# Designing a Minibinder for a HAD Family Phosphatase

The target is a HAD family phosphatase from Eubacterium, and the sequence below may be one domain of it. HAD enzymes are a large family, many of which remove phosphate groups. The structures here are computer models, and whether a mutation strengthens, weakens or preserves binding is likewise a computed judgment, not a measurement.

Target sequence: MAKGFIFDVDGTILDSMEIWMDAAKLYLKDLGIEAEENLGDIMFSLTMAEGAEYIRKTYKVNLSDKEICDGINQKVFGFYKEEAPLKGKSIEILEYAQKNNIPMVVATSTDRPMIEAAFERLNLGKYFKKIYTTTEIGSGKDKPEIFMRAMETLGTKPDETWLLEDGAYSMDTAKKMGIHTVGIYDKYSDKDQDMVKSLADVYITSWDEYEKVIKAVK

The binder is a 92-residue minibinder. Every mutation is made in the binder, and each round is compared with the reference, meaning the best design so far.

Starting binder, the first reference: MLDELRRYLEALARLPPNSEPWRQARERAFELYMMAAQRFARHGGDPEQQEELYRFMILLLRLRDEARAQSDDGDARPEPHGFRFRRRRRRR

Here is the predicted structure of the unmutated complex.
Amino acid sequence: MAKGFIFDVDGTILDSMEIWMDAAKLYLKDLGIEAEENLGDIMFSLTMAEGAEYIRKTYKVNLSDKEICDGINQKVFGFYKEEAPLKGKSIEILEYAQKNNIPMVVATSTDRPMIEAAFERLNLGKYFKKIYTTTEIGSGKDKPEIFMRAMETLGTKPDETWLLEDGAYSMDTAKKMGIHTVGIYDKYSDKDQDMVKSLADVYITSWDEYEKVIKAVK
Amino acid sequence: MLDELRRYLEALARLPPNSEPWRQARERAFELYMMAAQRFARHGGDPEQQEELYRFMILLLRLRDEARAQSDDGDARPEPHGFRFRRRRRRR
Repeated sequence: MAKGFIFDVDGTILDSMEIWMDAAKLYLKDLGIEAEENLGDIMFSLTMAEGAEYIRKTYKVNLSDKEICDGINQKVFGFYKEEAPLKGKSIEILEYAQKNNIPMVVATSTDRPMIEAAFERLNLGKYFKKIYTTTEIGSGKDKPEIFMRAMETLGTKPDETWLLEDGAYSMDTAKKMGIHTVGIYDKYSDKDQDMVKSLADVYITSWDEYEKVIKAVK
Repeated sequence: MLDELRRYLEALARLPPNSEPWRQARERAFELYMMAAQRFARHGGDPEQQEELYRFMILLLRLRDEARAQSDDGDARPEPHGFRFRRRRRRR
């Protein structure tokens, strides 16, 4: 029986992965500049600093790298604050856990302001004891610390703990630690699905299947 | 395996926080933790060993917190964030 849940946000609770492909294009559109078709893919392989430099040089934007970073970040923040929807019926697993007094925490690679803005709009903050971000922890979800912190807050051992994730890297770390995994399909990781399936104790293609998850964690 | 992890945790408690030997011992302790955790996940471990590994996890987190409290920038310094092109880590 599950005694604690660890949730990813983007691609798991929120249908929000699109902003990470589109933010730079949307920023350039505000500047009156039409982005190249593959800009999202290019940006995906870069750090924020590298991405700002790429944009400044490639599109000849007469702004500093910092100003460009800030502008892109504002597009991202605006999306979380005003638009990012729940991913299907993700609310159902949150309601189940709350009803059954199963504590929940967030472990996310997304900035706290973005997460908090979406959670305020969608009234999701009430479900979680804590939000952990990789930046505040100082290591990514390819390392154990964020999951150690989550389990400390939950008061659970690995075999009592379930991670809900759309990303193979996170799931691989959790599985090595003995944490149970739910993998959920997201179209922005479509090419990774064989790996996600192999790392999942339970795999779902949408939250319409939330009862499958509930049955497994009982 | 747990004996070696225990020795590194004891060393961390004695070494000057944030010194180079402390950082090396911490890195090794995290590696040993993951090796133990992975072995228990793959082959099982008796309840006493699993409970001991859990206590070592808690101790490792406490020692890291104490070291952060002693750093020159003991205040939280979250990176400014939002746009993270590497949100999904590349494989190898």

## The site

The target surface has two characters. One part is greasy and aromatic, with W20, M21, M43, F44, M48, C69 and I72. The other mixes greasy residues (P144, M148, M151, M177) with charged ones: E145 and E152 are acidic, while R149, K157 and K176 are basic.

The starting binder meets the mixed part with helices 2 and 3. Its C-terminal loop, rich in R, runs along the aromatic part and towards the target's acidic D8, D10 and D166.

## A to G at position 37, I to L at position 58

What happens when helix 2 loses a methyl group and helix 3 swaps one greasy side chain for another?

Prediction: the pair ranks lower, and the reference stays. A37 packs against target M177, while G37 only grazes M177 and G178. L58 still packs on target E152, as I58 does. The pose shifts, and Q38 loses its backbone hydrogen bond with target K176. The smaller G probably fills the space beside M177 less well, but the two mutations are not separated.

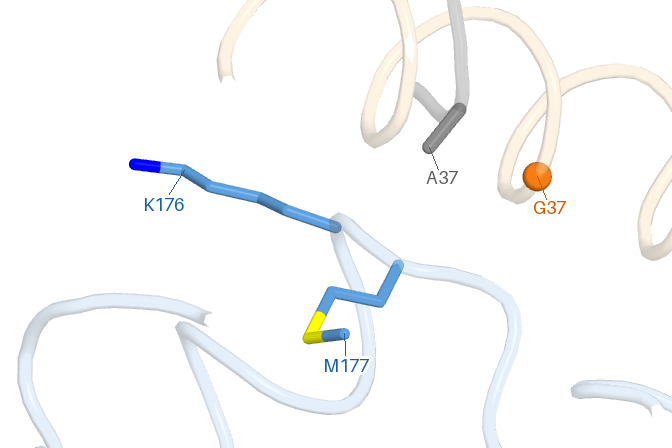
A to G at position 37, with the old side chain in gray, the new one in orange and target residues K176 and M177 in blue. Only one of the repeated predictions is pictured each time, with dashes for its possible hydrogen bonds; only those that persist from model to model count as bonds in the text.

## L to E at position 61, R to S at position 62, R to I at position 87

Can helix 3 take an acid at position 61 while two arginines, one beside it and one in the loop, are replaced?

Prediction: this triple is expected to bind far worse, so the reference is kept. In the reference, L61 packs on target M148, R149 and E152, R62 has no steady contact, and R87 forms salt bridges with target D8 and D10. The model of the variant is too uncertain to read new contacts from. A likely factor is that E61 puts a negative charge near E152 in place of a greasy side chain, though the blame can't be divided.

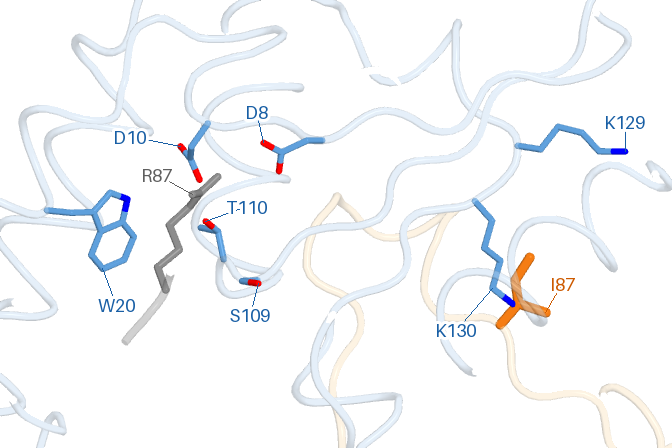
R to I at position 87, with the variant laid onto the earlier design's pose near target D8, D10 and W20.

## R to P at position 86, R to G at position 87, R to P at position 91

Does the loop need these three positive charges?

Prediction: the variant ranks level with the reference, which stays. R86 packs on target T47, and P86 packs on D10 and W20 instead. G87 gives up the salt bridges to D8 and D10 and merely brushes F44. P91 loses the contact R91 has with Y169. The new contact with W20 may offset some of the loss, since proline and tryptophan are both largely nonpolar.

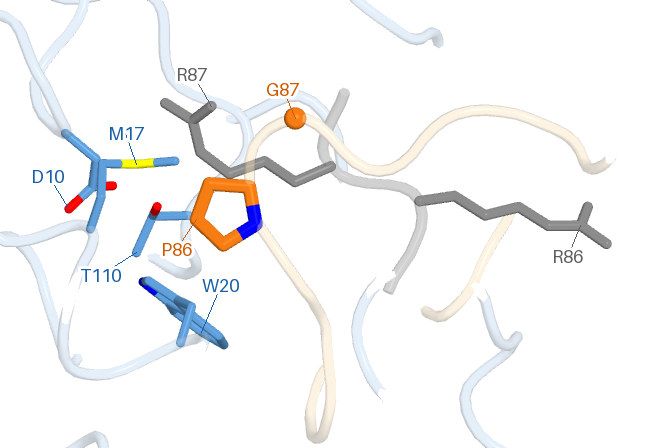
R to P at position 86 and R to G at position 87, with the old binder laid onto the new pose near target D10, M17, W20 and T110.

## P to R at position 78, R to P at position 86

What if the loop gains an arginine at 78 and gives one up at 86?

Prediction: no real change in rank, and the reference carries on. Position 78 has no steady target contact before or after. P86 trades T47 for target W20 and F44, while F83 gains N73 and R88 gains Y169. A nonpolar proline plausibly suits these aromatic neighbors, but the gains don't lift the ranking.

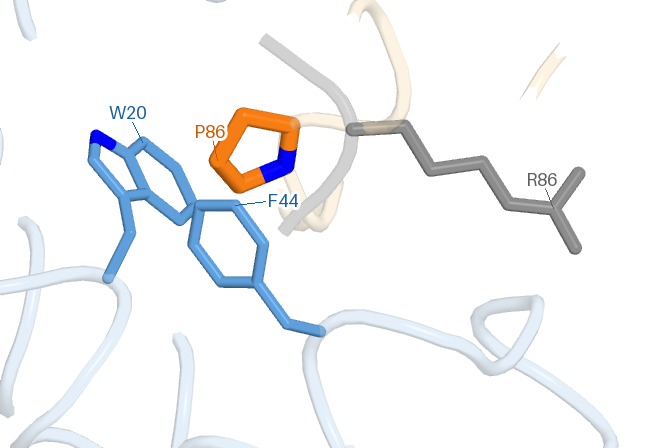
R to P at position 86, with the old binder laid onto the new pose near target W20 and F44.

## E to I at position 79, R to K at position 91

Does it matter if the loop swaps an acid for a greasy residue, and one base for another?

Prediction: the two designs are modelled as binding about equally, so the reference holds. E79 only grazes target T135, and I79 has no steady contact. R91 packs on target Y169, whereas K91 reaches nothing steadily. Both contacts are probably minor ones.

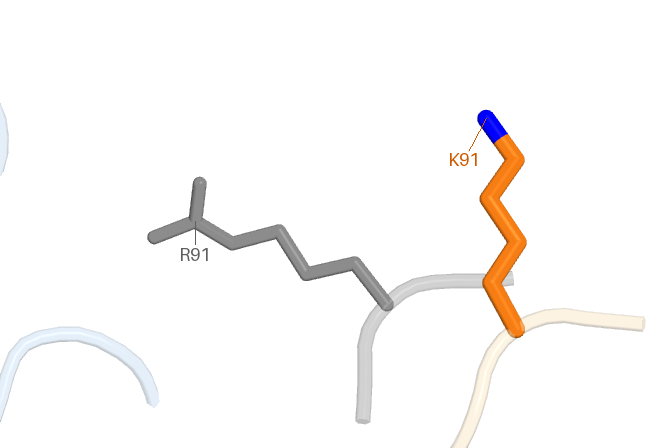
R to K at position 91, with the old binder laid onto the new pose; no target residue is close enough to be drawn.

## F to W at position 85, R to G at position 87, R to S at position 90

Can a larger aromatic side chain at 85 go together with the loss of two arginines?

Prediction: the triple ranks about even, and the reference stays. F85 already packs on target M43, F44, T47 and M48; W85 keeps all four and adds W20. G87 loses the salt bridges to D8 and D10, and position 90 lightly touches Y169 either way. The wider aromatic surface may make up for the lost charge pairing, but this round cannot show it.

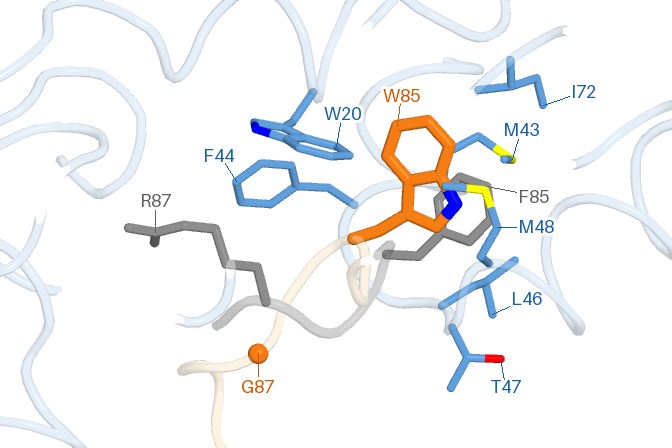
F to W at position 85 and R to G at position 87, near target W20, M43, F44 and M48.

## Y to V at position 33, F to Y at position 83

What follows from trimming an aromatic residue on helix 2 and adding a hydroxyl to one in the loop?

Prediction: the double mutant ranks far lower, leaving the reference in place. V33 still packs on target M148, as Y33 does, but M57 loses its contact with M151. F83 packs on target M43 and M48, while Y83 only skims W20 and M48. The smaller V33 probably covers less greasy surface, yet the listed contacts alone don't account for so large a drop.

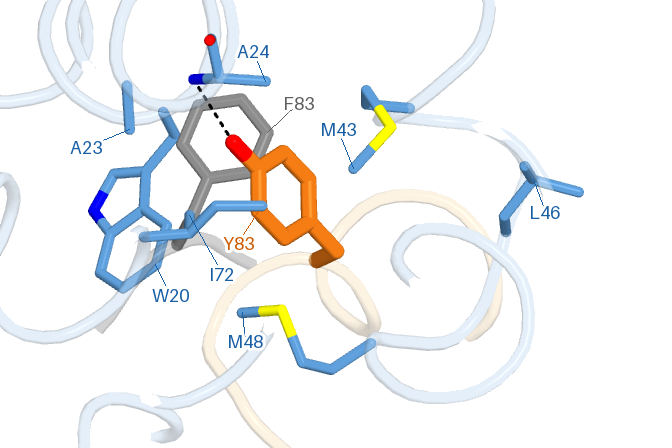
F to Y at position 83, with the old binder laid onto the new pose near target W20, M43, M48 and I72.

## G to R at position 82, R to W at position 84, R to G at position 87

How does the loop fare with a tryptophan at 84 and changes on either side?

Prediction: it comes out level, and the reference is unchanged. R84 hydrogen-bonds to target T135; W84 instead packs on M43, M48, C69 and I72. The backbone at 82 switches its hydrogen bond from D111 to the backbone of M48. G87 loses the salt bridges to D8 and D10, and F83 lets go of M48. Tryptophan's greasy bulk suits its new neighbors, though losses elsewhere may cancel the benefit.

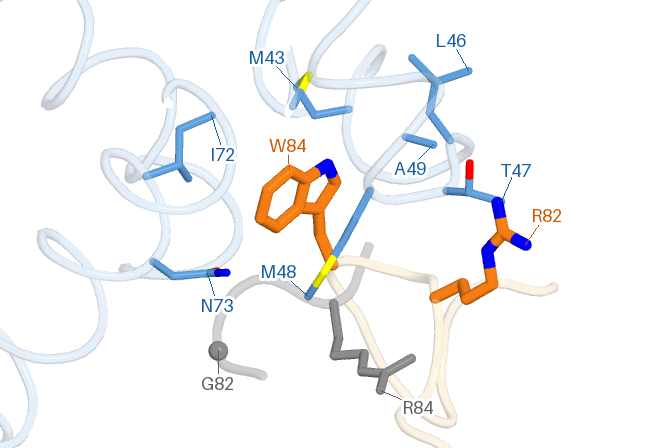
R to W at position 84 and G to R at position 82, near target M43, M48, I72 and N73.

## F to R at position 83, R to G at position 87

Is an aromatic residue needed at 83?

Prediction: apparently not in this pairing, which ranks about the same, and the reference stays. F83 packs on target M43 and M48, while R83 only brushes T47. G87 gives up D8 and D10 for a light touch on S109. The contacts lost look important on paper, and nothing in the new ones explains why the ranking holds.

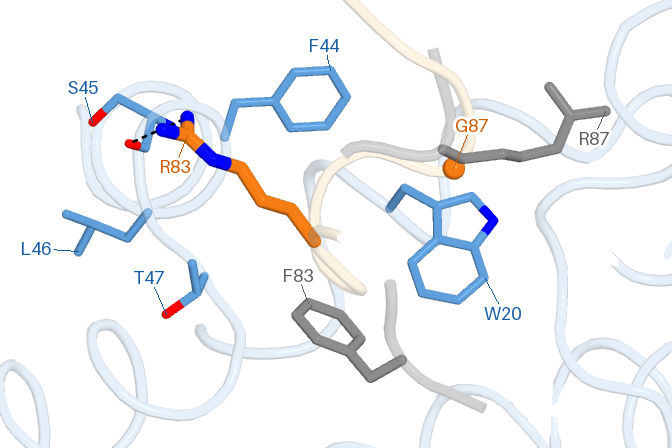
F to R at position 83 and R to G at position 87, with the old binder laid onto the new pose near target W20, F44 and T47.

## H to D at position 81, F to R at position 83

What if an acid replaces the histidine that faces target D111?

Prediction: this variant is predicted to bind about as well as the reference, which is retained. H81 hydrogen-bonds to and packs on target D111 and T135, and D81 keeps neither contact. Repulsion between D81 and D111 is a likely reason. R83 again makes only slight contact, here with T47 and M48.

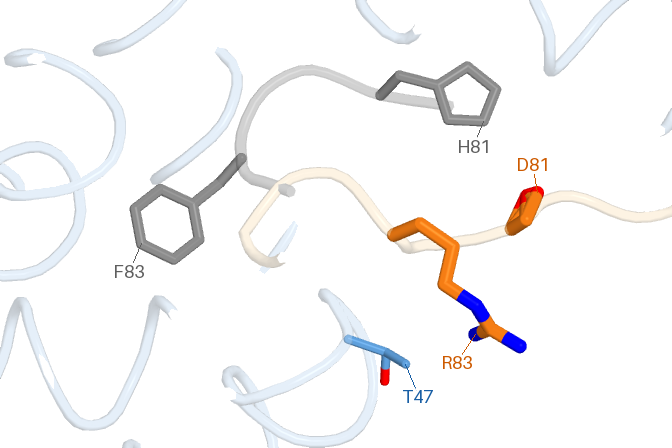
F to R at position 83 and H to D at position 81, with the old binder laid onto the new pose near target T47.

## E to Q at position 79, H to R at position 81

And if the histidine becomes a base, with a neutral residue at 79?

Prediction: the ranking barely moves, so the reference remains. R81 forms a salt bridge with target D111, as opposite charges allow, but loses the contacts with T135. The backbone of Q79 now hydrogen-bonds to T135, and P80 packs on M48. Gains and losses may simply balance.

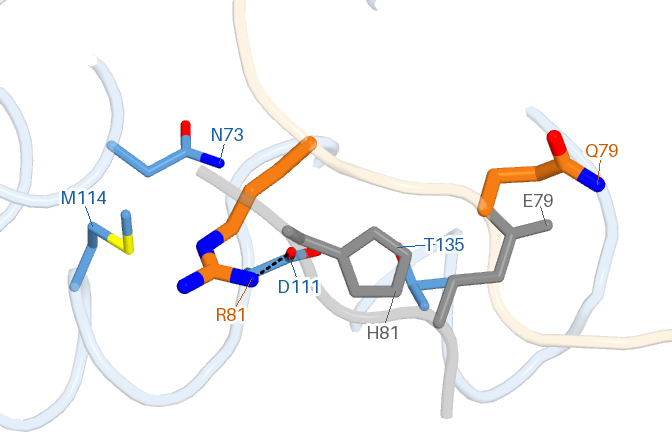
H to R at position 81 and E to Q at position 79, near target N73, D111, M114 and T135.

## G to A at position 82, R to A at position 90

Do two small alanines disturb the loop?

Prediction: hardly, since the variant ranks alongside the reference, which stays. The backbone of G82 hydrogen-bonds to target D111; A82 loses that bond and lightly touches W20, M48 and N73. R90 only grazes Y169, while the backbone of A90 hydrogen-bonds to D142. One backbone bond is lost and another gained, which may explain the even result.

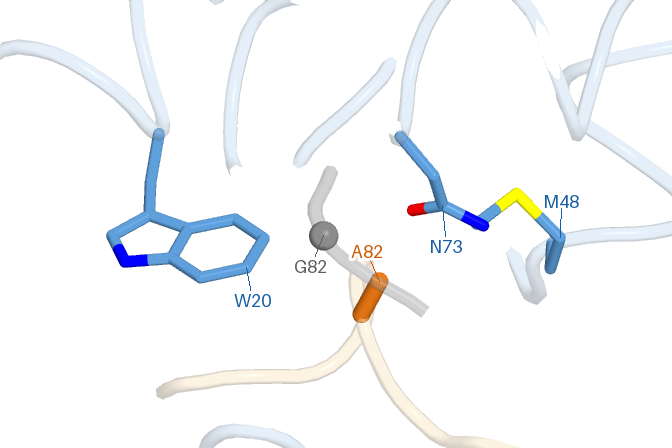
G to A at position 82, with the old binder laid onto the new pose near target W20, M48 and N73.

## Y to V at position 33, E to L at position 51, E to R at position 79

What happens when valine at 33 is combined with the removal of two acids?

Prediction: the combination ranks far lower, and the reference is kept. In the reference, Y33 packs on target M148, E51 forms a salt bridge with K157, and E79 skims T135. The variant's pose is too doubtful to interpret. Losing the E51 charge pair may contribute, as may the smaller side chain at 33, but they can't be told apart.

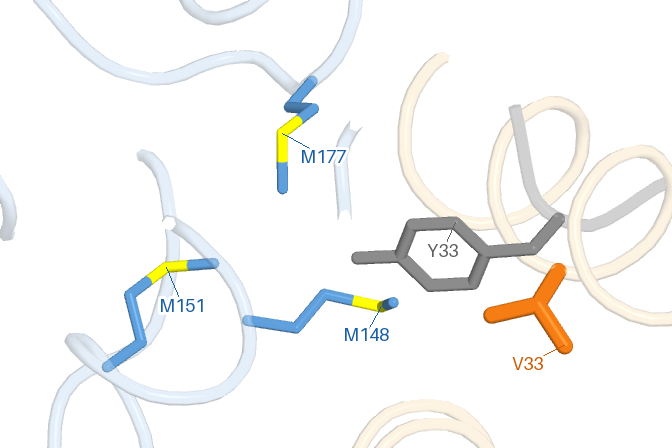
Y to V at position 33, near target M148, M151 and M177.

## I to A at position 58, F to Y at position 85

Can helix 3 shrink at 58 while the loop's F85 gains a hydroxyl?

Prediction: this pair is expected to bind far worse, and the reference stands. I58 packs on target E152, and F85 packs on M43, F44, T47 and M48. Again the model settles on no reliable pose. A58 offers less surface and Y85 is more polar in a greasy area; either could matter.

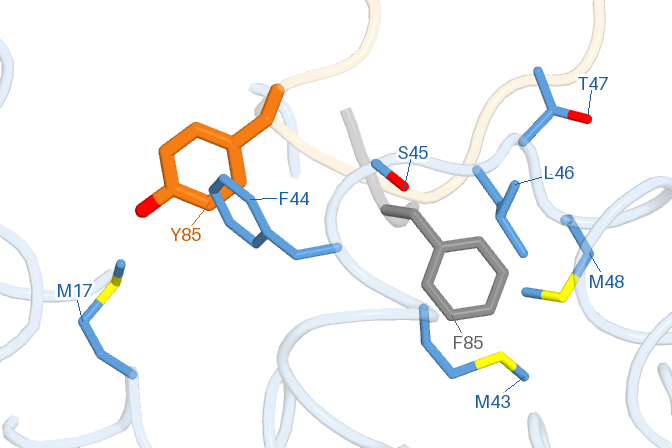
F to Y at position 85, with the variant laid onto the earlier design's pose near target M17, M43, F44 and M48.

## F to D at position 30, R to W at position 84, R to P at position 86

What if helix 2 gains an acid while the loop takes both tryptophan and proline?

Prediction: the triple ranks higher and becomes the new reference. W84 trades T135 for packing on target M43, M48, G51, C69 and I72, plus a hydrogen bond to the backbone of T47. P86 leaves T47 for W20 and S109. D30 keeps P144 but loses E145 and M148. The pose shifts: A41 gains G178, F85 gains M21, and Q38 loses its backbone bond with K176. The greasy contacts around W84 are a plausible source of the gain, but no single mutation can be credited.

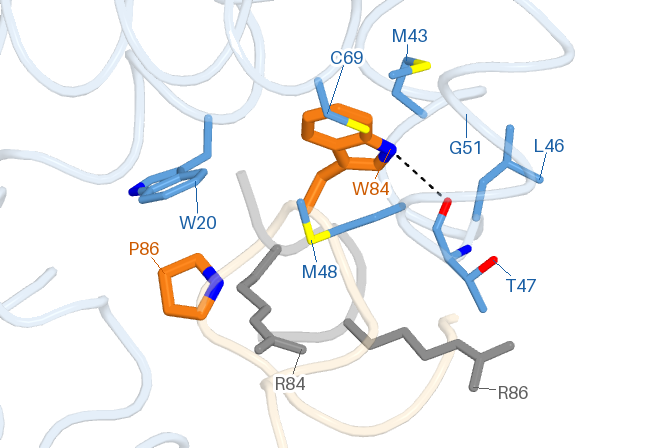
R to W at position 84 and R to P at position 86, near target W20, M43, M48, G51 and C69.

## F to W at position 85, P to E at position 86

Starting from the new reference, can the loop take a larger aromatic at 85 and an acid at 86?

Prediction: it ranks level, so the reference is not replaced. F85 packs on target W20, M21, M43 and F44; W85 keeps M43 and F44, gains M48 and drops the other two. P86 packs on W20 and S109, while E86 has no steady contact, probably because its charge gains little beside W20. W84 also loses M43.

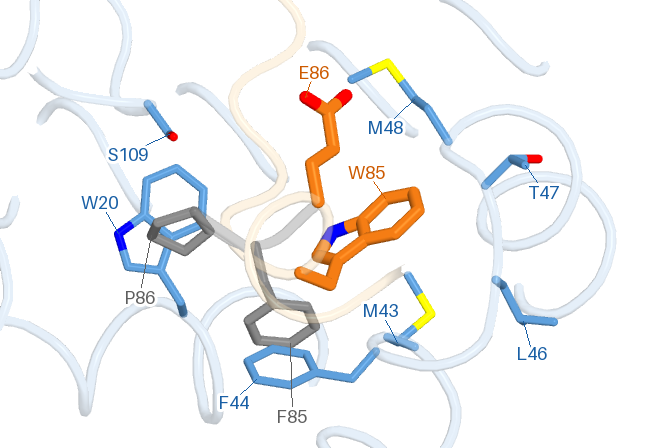
F to W at position 85 and P to E at position 86, near target W20, M43, F44, M48 and S109.

## L to Y at position 60, R to P at position 90

Does helix 3 gain from an aromatic residue at 60, with a proline placed in the loop?

Prediction: the pair is predicted to bind better and is carried forward as the reference. L60 barely reaches target M148, whereas Y60 packs on both E145 and M148. R26 gains a hydrogen bond to S139 and a salt bridge with E145, and R64 gains a hydrogen bond to the backbone of I137. Position 90 has no steady contact before or after. The larger Y60 probably covers more of the target, although the mutations are not tested apart.

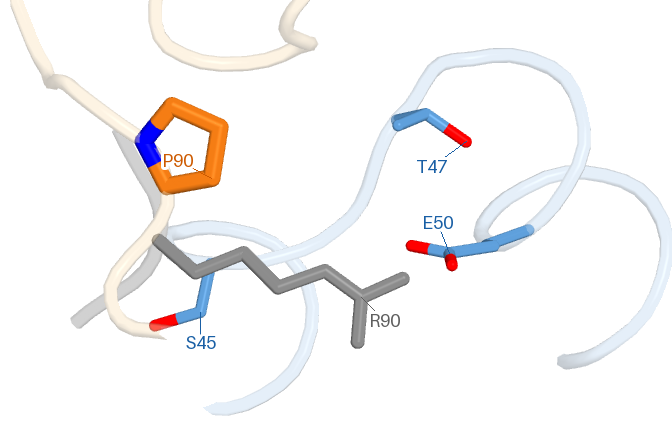
R to P at position 90, near target S45, T47 and E50.

## The final design

The last reference is the best design overall, and it ranks far higher than the starting binder. It carries D30, Y60, W84, P86 and P90, and its interface is modelled with confidence.

Final binder: MLDELRRYLEALARLPPNSEPWRQARERADELYMMAAQRFARHGGDPEQQEELYRFMILYLRLRDEARAQSDDGDARPEPHGFWFPRRRPRR

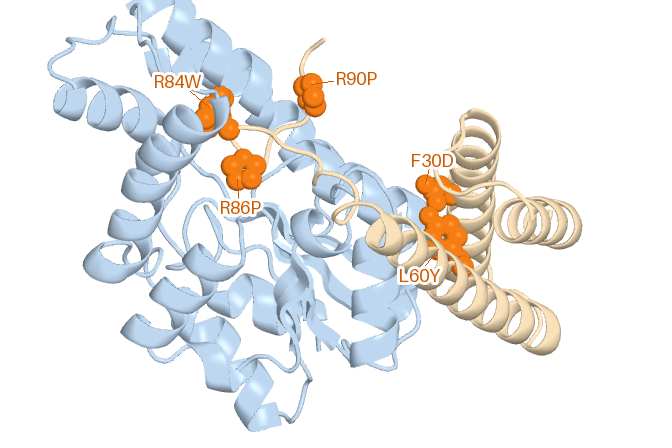
The whole final complex, with the target in pale blue, the binder in pale orange and the side chains that differ from the start as orange spheres.

## What this target wants from a binder

The predictions favor a helical core with greasy contacts. On helix 2, Y33, M34 and A37 pack around target M148, P144 and M177. On helix 3, M57, I58, Y60 and L61 cover M148 and its neighbors. Keeping Y33 looks prudent: both rounds with V33 fall far, though each includes other mutations. Shrinking A37 or I58, or placing an acid at 61, also appears only in rounds that rank lower, always in company.

Around that core, charges should be matched. R26, R64 and R68 pair with target E145, and D65 pairs with R149.

In the loop, the predictions favor broad, greasy side chains facing the aromatic patch. W84 packs on M43, C69 and I72, F85 on W20, M21 and F44, and P86 on W20. W84 and P86 are each present in level rounds as well as in the improved one, so their value may depend on the rest of the design. W85 is tolerated twice, while Y85 appears only in a round that falls far.

Other loop positions seem forgiving. Mutations at 81, 82 and 91 leave the ranking level, as does G87 every time it is tried, despite its lost salt bridges. R83 is tolerated too, so a contact in the model is no proof that a residue is essential. The safest course the predictions suggest is to protect the helical core, match charges at its edge, and explore the loop more freely.